# Stepwise mutation of a nanobody against Giardia ribosomal protein S12

Target, ribosomal protein S12 from Giardia: MADTTRENFLKETFKRIHNMDGLVTGHRQVFKYLERKRAKICFLASDCEEKQYADIVECLCKEYKVHLCKKFTRRTLGELTGQVRCLADSDKIIKVVPASACVIHNFVGMSSGDVDSFLTKLDEQ

Starting nanobody, numbered sequentially: EVQLVESGGGVVQPGRSLRLSCAASGFTLSRITIHWVRQAPGKGLEWIGNIGRSGTAYYNPSLKSLVTISRDDSTNTLYLQMNSLRAEDTAIYYCARYLYDPRTNDLFLYWGKGTLVTVSS

Co-folded model of the target and the binder:
Amino acid sequence: MADTTRENFLKETFKRIHNMDGLVTGHRQVFKYLERKRAKICFLASDCEEKQYADIVECLCKEYKVHLCKKFTRRTLGELTGQVRCLADSDKIIKVVPASACVIHNFVGMSSGDVDSFLTKLDEQ
Amino acid sequence: EVQLVESGGGVVQPGRSLRLSCAASGFTLSRITIHWVRQAPGKGLEWIGNIGRSGTAYYNPSLKSLVTISRDDSTNTLYLQMNSLRAEDTAIYYCARYLYDPRTNDLFLYWGKGTLVTVSS
Repeated sequence: MADTTRENFLKETFKRIHNMDGLVTGHRQVFKYLERKRAKICFLASDCEEKQYADIVECLCKEYKVHLCKKFTRRTLGELTGQVRCLADSDKIIKVVPASACVIHNFVGMSSGDVDSFLTKLDEQ
Repeated sequence: EVQLVESGGGVVQPGRSLRLSCAASGFTLSRITIHWVRQAPGKGLEWIGNIGRSGTAYYNPSLKSLVTISRDDSTNTLYLQMNSLRAEDTAIYYCARYLYDPRTNDLFLYWGKGTLVTVSS
């Protein structure tokens, strides 16, 4: 029950950030934003199969002091970033495109309290 | 104004225990995740653990049996209990939180001045 509430909060927050163009997905975009020091939070899938890429992402996050979250699987990141296909007349998900990584680079429209709540939920287990 | 002040460090003998304190002001510790980190001479930052809104603490697996994080909400103070101290535990110890400034879109790790722990025989 608590995990479902946490998941819904995270999904809504990711959606809010995505709607403000504060989120990028995909290996190339994630690397670009990290390399150019534009990332605020980076997400790397716990089951990312590309070890060299994962190692580079971790190194860049450490060097540039970017918050790195490795708690989510590729499927969960796909869901959070909205890479889903739904039934035509509902919010029921019928397919998820997995995501190996994503970056939040802008929290426009969020207060410091909103970001505090988001970070706190991310760190919960 | 957000402020974090670490204390309780000093010179201790190997095998002893030590409790560090982190006094917070300008915000309520129980509403956000607070981290303990340390930096040994010539090394990078090492994450020790954190404690979040629920009061549940999470630890670096390599340190889990040696440390305990707790929080006193009535005094807005964070604690790090360290047991069986060893020479490699010599470091500056910091409490830290992330801060977001919506005016600049900056998210940064804020930490205090730290407290030095020296473990020597």

All structures and effects on binding were computed, and none has been tested experimentally.

## Step 1: P102L/N105Y

In the binder's CDR3, Pro102 grazed target Met110 and Ser112. Binder Asn105 hydrogen-bonded to the backbone of target His105 and Phe107, lay against Asn106, and bonded to Lys40 through its own backbone. P102L/N105Y reduced predicted target engagement relative to the starting design, which remained the baseline.

The variant could not be placed reliably on the target. Tyrosine may have been too bulky for the asparagine site, but the two mutations were not separated.

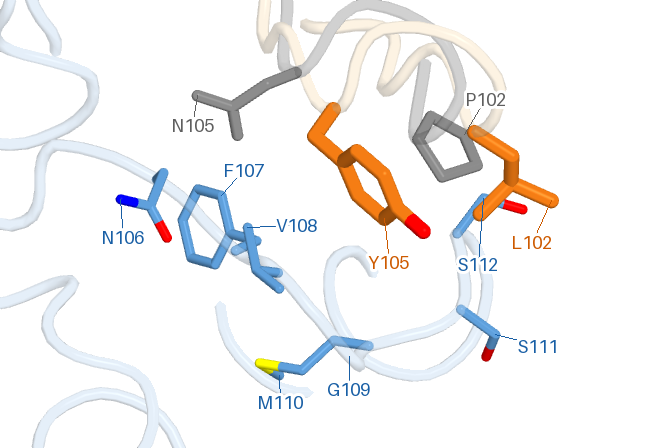
P102L/N105Y near target Asn106, Phe107, Met110 and Ser112, with old side chains in gray, new ones in orange and target residues in blue. These views use one predicted model apiece and draw its polar contacts as dashes; the discussion ignores those that don't recur across predictions.

## Step 2: Y98R/N105F

Binder Tyr98, in CDR3, rested against target His67 and Leu119, while binder Asn105 bonded to the target's His105–Phe107 loop. After Y98R/N105F, the predicted affinity was lower, and the baseline was kept.

No dependable binding mode emerged. Either a charge beside target Leu119 or the loss of the asparagine's hydrogen bonds could have been responsible.

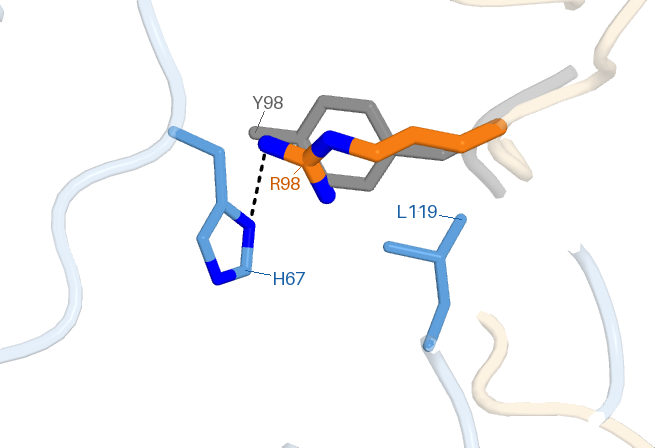
Y98R with target His67 and Leu119.

## Step 3: R53P/Y58N

In the binder's CDR2, Arg53 made only marginal contact with target Thr120 and Glu124, and Tyr58 lay against target Gln125. Once R53P/Y58N was introduced, the modeled interaction strengthened, and the variant became the baseline.

Pro53 settled against target Thr120, and Asn58 added a hydrogen bond to its contact with target Gln125. The backbone of binder Thr33 also bonded to target Thr120. Proline may have steadied the loop while asparagine suited the polar chain end, although this step did not distinguish their contributions.

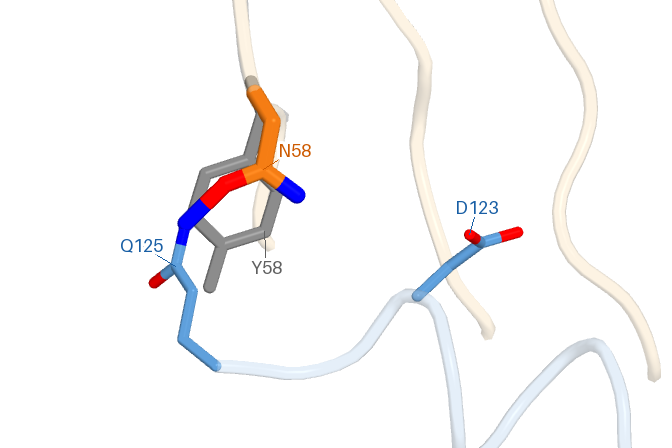
Y58N with target Asp123 and Gln125.

## Step 4: G52L

Binder Gly52, in CDR2, had no persistent target contact. G52L was predicted to stabilize binding and was carried forward.

Leu52 packed against target Asp123 and Glu124. Binder Thr33 stopped packing on Asp123 and bonded to target Thr120 through its side chain instead of its backbone. Binder Asn50 gained a hydrogen bond to Asp123, and binder Asn58 to that residue's backbone. Leucine probably filled a gap and helped align these polar neighbors.

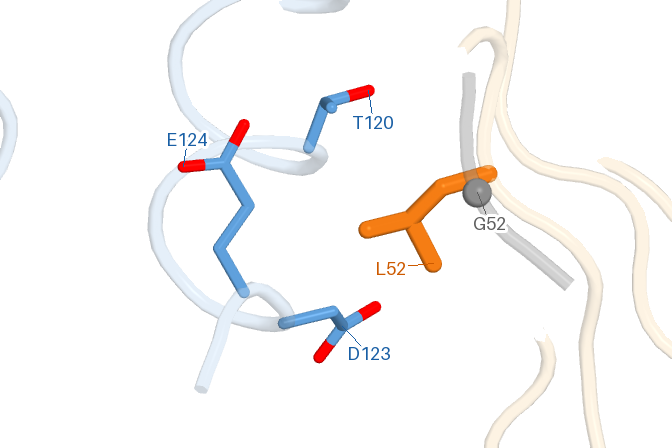
G52L with target Thr120, Asp123 and Glu124.

## Step 5: P53V/Y98F

Binder Pro53 contacted target Thr120, and binder Tyr98 now hydrogen-bonded to target His67 while resting on it and Leu119. P53V/Y98F appeared to hurt predicted binding and was not retained.

Phe98 touched target Val66 and His67 but lost the hydrogen bond and the Leu119 contact. Val53 still met target Thr120 and, like binder Ser54, bonded to target Glu124. Binder Thr33 switched to target Asp123, displacing or replacing the bonds from binder Asn50 and Asn58. The new contacts apparently did not compensate for those lost.

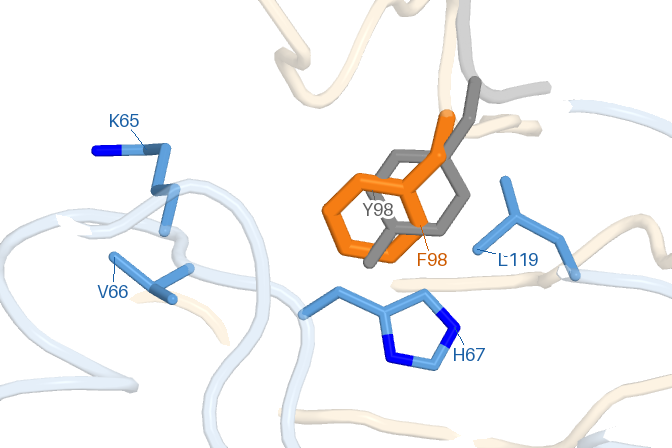
Y98F with target Lys65, Val66, His67 and Leu119.

## Step 6: T33I/Y98K

Binder Thr33, in CDR1, hydrogen-bonded to target Thr120, and binder Tyr98 engaged target His67 and Leu119. With T33I/Y98K, computed engagement fell below that of the baseline, which stood.

Ile33 lay against target Thr120 and Asp123 without a hydrogen bond, whereas Lys98 bonded to target His67 without the ring's packing. Binder Asn50 and Leu52 also lost their contacts. Each replacement seemed to supply only part of what its site required.

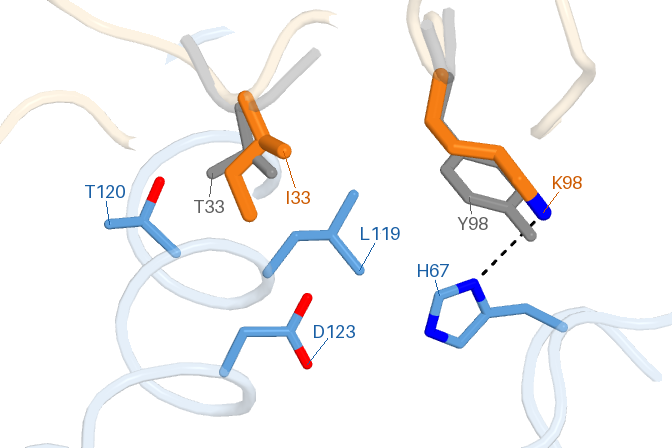
T33I/Y98K with target His67, Leu119, Thr120 and Asp123.

## Step 7: I34M/L109M

Neither Ile34 in the binder's CDR1 nor Leu109 in its CDR3 touched the target consistently. After I34M/L109M, the predicted affinity was higher, and both mutations entered the baseline.

Neither methionine made a steady target contact, so the contacts did not explain the gain. An indirect effect on loop support was possible.

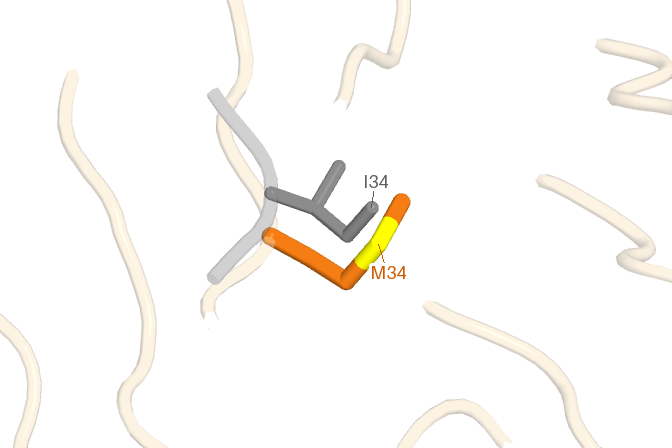
I34M, with no target residue close enough to be drawn.

## Step 8: L29F/L99M

Binder Leu29, in CDR1, and Leu99, in CDR3, had no lasting target contacts. Once L29F/L99M was introduced, the modeled interaction stayed about as strong, and the baseline was not replaced.

Both new residues remained off the interface. Binder Leu52 picked up contact with target Thr120, and binder Leu107 with target Lys40, apparently to little net effect.

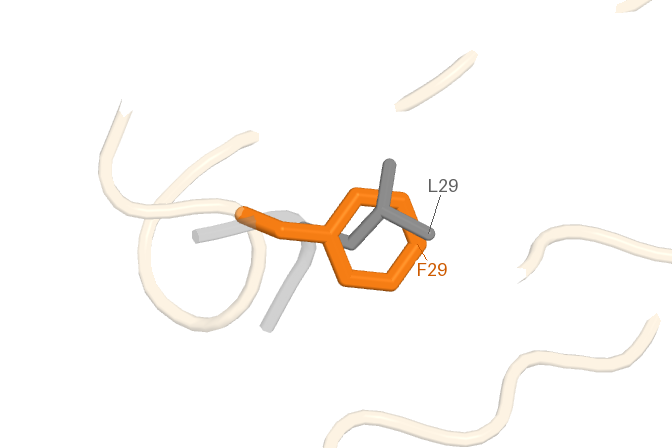
L29F, with no target residue near enough to be shown.

## Step 9: R97Q

Binder Arg97, in CDR3, formed a salt bridge with Asp116 on a target helix. R97Q was predicted to be strongly destabilizing for binding and was discarded.

The complex had no reliable modeled arrangement. Glutamine is shorter and uncharged, so the result suggested that the salt bridge was an important anchor.

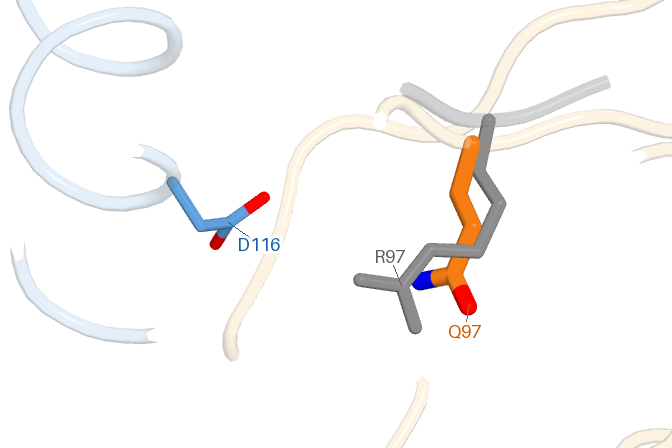
R97Q with target Asp116.

## Step 10: N105G

Binder Asn105 engaged target Lys40, His105, Asn106 and Phe107. N105G appeared to hurt predicted binding severely, and the baseline was kept.

Gly105 retained only the backbone hydrogen bond to target Lys40. A new salt bridge from binder Asp106 to that lysine did not make up the loss, implying that the asparagine's hold on the target loop mattered greatly. Glycine may also have loosened CDR3.

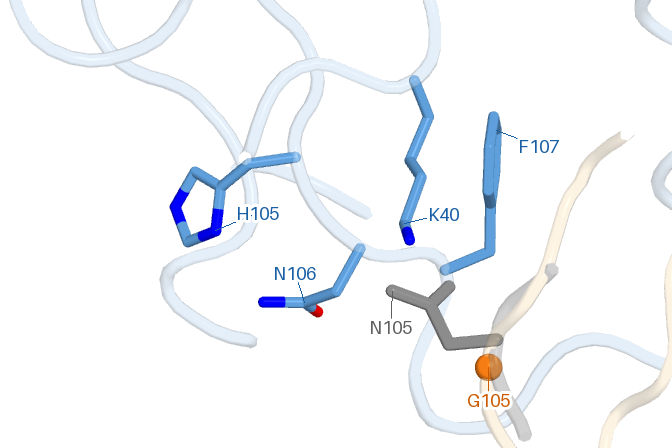
N105G with target Lys40, His105, Asn106 and Phe107.

## Step 11: L52G/N58Y

Binder Leu52 lay against target Asp123 and Glu124, and binder Asn58 bonded to the Asp123 backbone. L52G/N58Y, which restored both starting residues, greatly reduced predicted engagement and was not adopted.

Gly52 made no steady contact, and Tyr58 returned to target Gln125. Binder Thr33 and Asn50 lost their hydrogen bonds, with Thr33 again resting on target Asp123. This was consistent with the benefit of leucine in step 4, although the share of position 58 was unresolved.

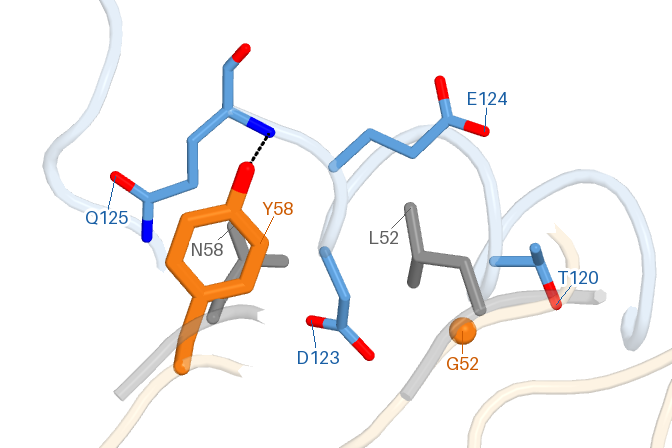
L52G/N58Y with target Thr120, Asp123, Glu124 and Gln125.

## Step 12: P102N/L107M

In the binder's CDR3, Pro102 brushed target Met110 and Ser112, and Leu107 sat against Ile41 on a target strand. After P102N/L107M, the expected affinity was far lower, leaving the baseline unchanged.

The binder's position became uncertain. Loss of proline's rigidity, a poorer fit of the flexible methionine, or both could have contributed.

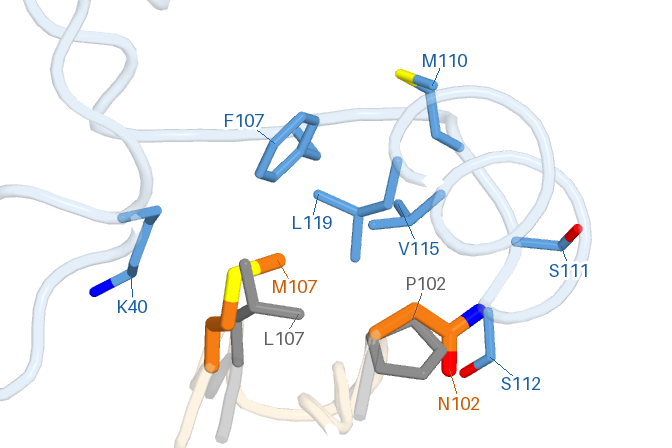
P102N/L107M with target Lys40, Phe107, Met110, Ser112, Val115 and Leu119.

## Step 13: L52V

Binder Leu52 spanned target Asp123 and Glu124. Once L52V was introduced, the modeled interaction weakened sharply, and leucine was retained.

Val52 reached Asp123 but not Glu124. Binder Asn50 and Asn58 lost their bonds to Asp123, binder Thr33 shifted there from target Thr120, and the backbone of binder Arg31 bonded to Thr120. Hydrophobicity alone thus seemed insufficient without leucine's length and shape.

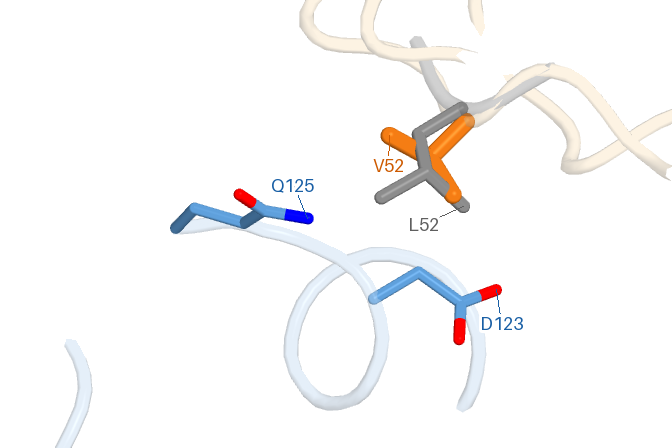
L52V with target Asp123 and Gln125, with the previous binder superimposed on the new pose.

## Step 14: L107I

Binder Leu107 made a nonpolar contact with target Ile41. L107I was computed to destabilize binding greatly and was set aside.

No trustworthy pose was obtained. Isoleucine matches leucine in size but branches nearer the backbone, which suggested a site or loop conformation sensitive to shape.

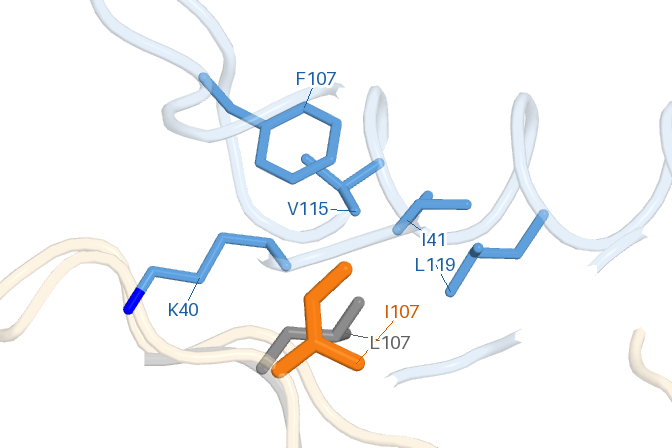
L107I with target Lys40, Ile41, Phe107, Val115 and Leu119.

## Step 15: L52T/N105T

Binder Leu52 contacted target Asp123 and Glu124, while binder Asn105 held the target's His105–Phe107 loop. L52T/N105T appeared very damaging to predicted binding and was not kept.

The variant lacked a well-defined placement. Short, beta-branched threonine may have reproduced neither leucine's reach nor asparagine's bonding geometry, but the effects could not be separated.

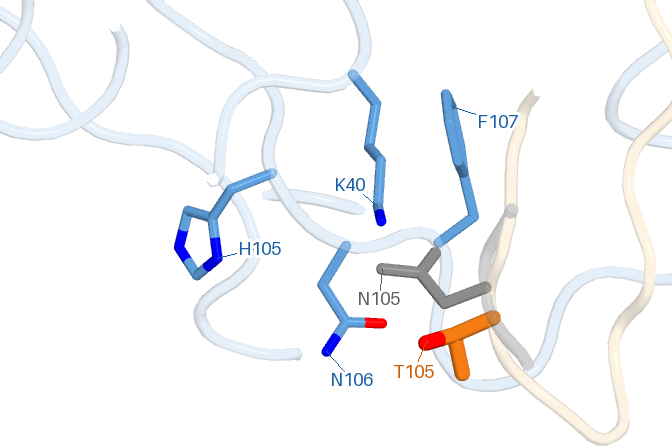
N105T with target Lys40, His105, Asn106 and Phe107.

## Step 16: N105D

The amide of binder Asn105 bonded to the backbone of target His105 and Phe107. N105D, which substituted a similarly shaped carboxylate, reduced predicted engagement, and the baseline stood.

Asp105 kept the links to target Lys40, Asn106 and Phe107 and added packing and a salt bridge with Lys40, but lost the His105 bond. Binder Tyr100 gained a bond to the target Phe107 backbone, and binder Leu107 touched Lys40. The likely deficit was that a carboxylate cannot donate a hydrogen bond to a backbone carbonyl.

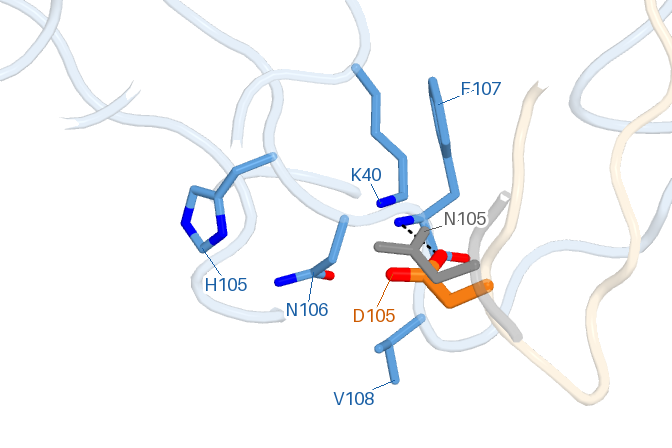
N105D with target Lys40, His105, Asn106 and Phe107.

## Step 17: P53R

Binder Pro53 rested against target Thr120. After P53R restored the starting residue, the predicted affinity was much lower, and proline was retained.

Arg53 still touched Thr120, but binder Thr33 moved its hydrogen bond from there to target Asp123. Binder Asn50 lost its bond to Asp123, and binder Leu52 lost contact with target Glu124. Proline's value therefore probably lay in shaping CDR2 for its neighbors.

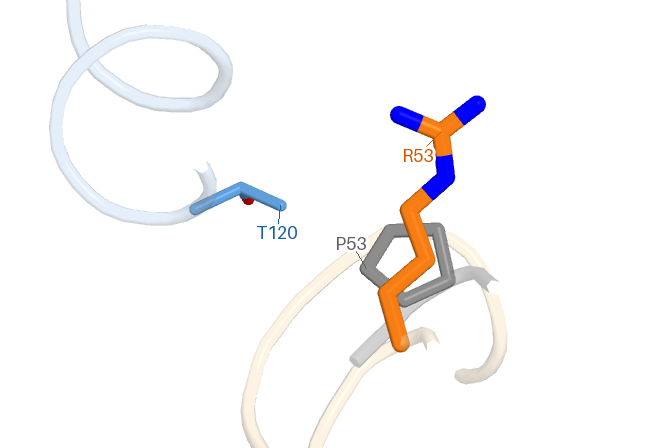
P53R with target Thr120.

## Final design: I34M/G52L/R53P/Y58N/L109M

The best design was the baseline established in step 7, which was predicted to bind far better than the starting nanobody and had a confidently modeled interface.

Final sequence: EVQLVESGGGVVQPGRSLRLSCAASGFTLSRITMHWVRQAPGKGLEWIGNILPSGTANYNPSLKSLVTISRDDSTNTLYLQMNSLRAEDTAIYYCARYLYDPRTNDLFMYWGKGTLVTVSS

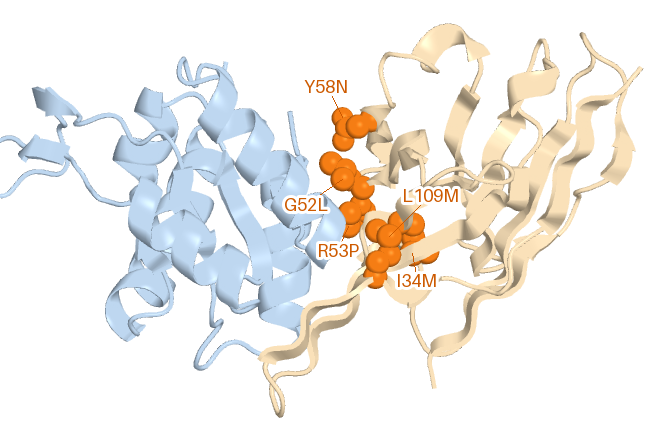
The final complex, with the target in pale blue, the binder in pale orange and side chains that differ from the start as orange spheres.

## What the predictions favored

In CDR3, the predictions favored arginine at binder position 97 to pair with target Asp116, asparagine at 105 to bond to the backbone of target His105 and Phe107, and leucine at 107 against target Ile41. Binder Tyr98 offered a hydroxyl and a ring to target His67 and Leu119, although it was only varied alongside other positions. Binder Tyr100, on target Phe107 and Val115, and binder Ile32, on target Asp116, were never varied.

Along target Thr120–Glu124, the models preferred leucine's reach at binder position 52 and a rigid proline at 53, accompanied by hydrogen bonds from the small polar binder residues Thr33, Asn50 and Asn58. Methionines at binder positions 34 and 109 were favored as a pair, without steady target contact.

The changes to avoid, by these predictions, were removing the charge at binder position 97, replacing the amide at 105, shortening 52, restoring arginine at 53 and introducing beta-branching at 107. New salt bridges or hydrogen bonds did not compensate when the established contacts were lost.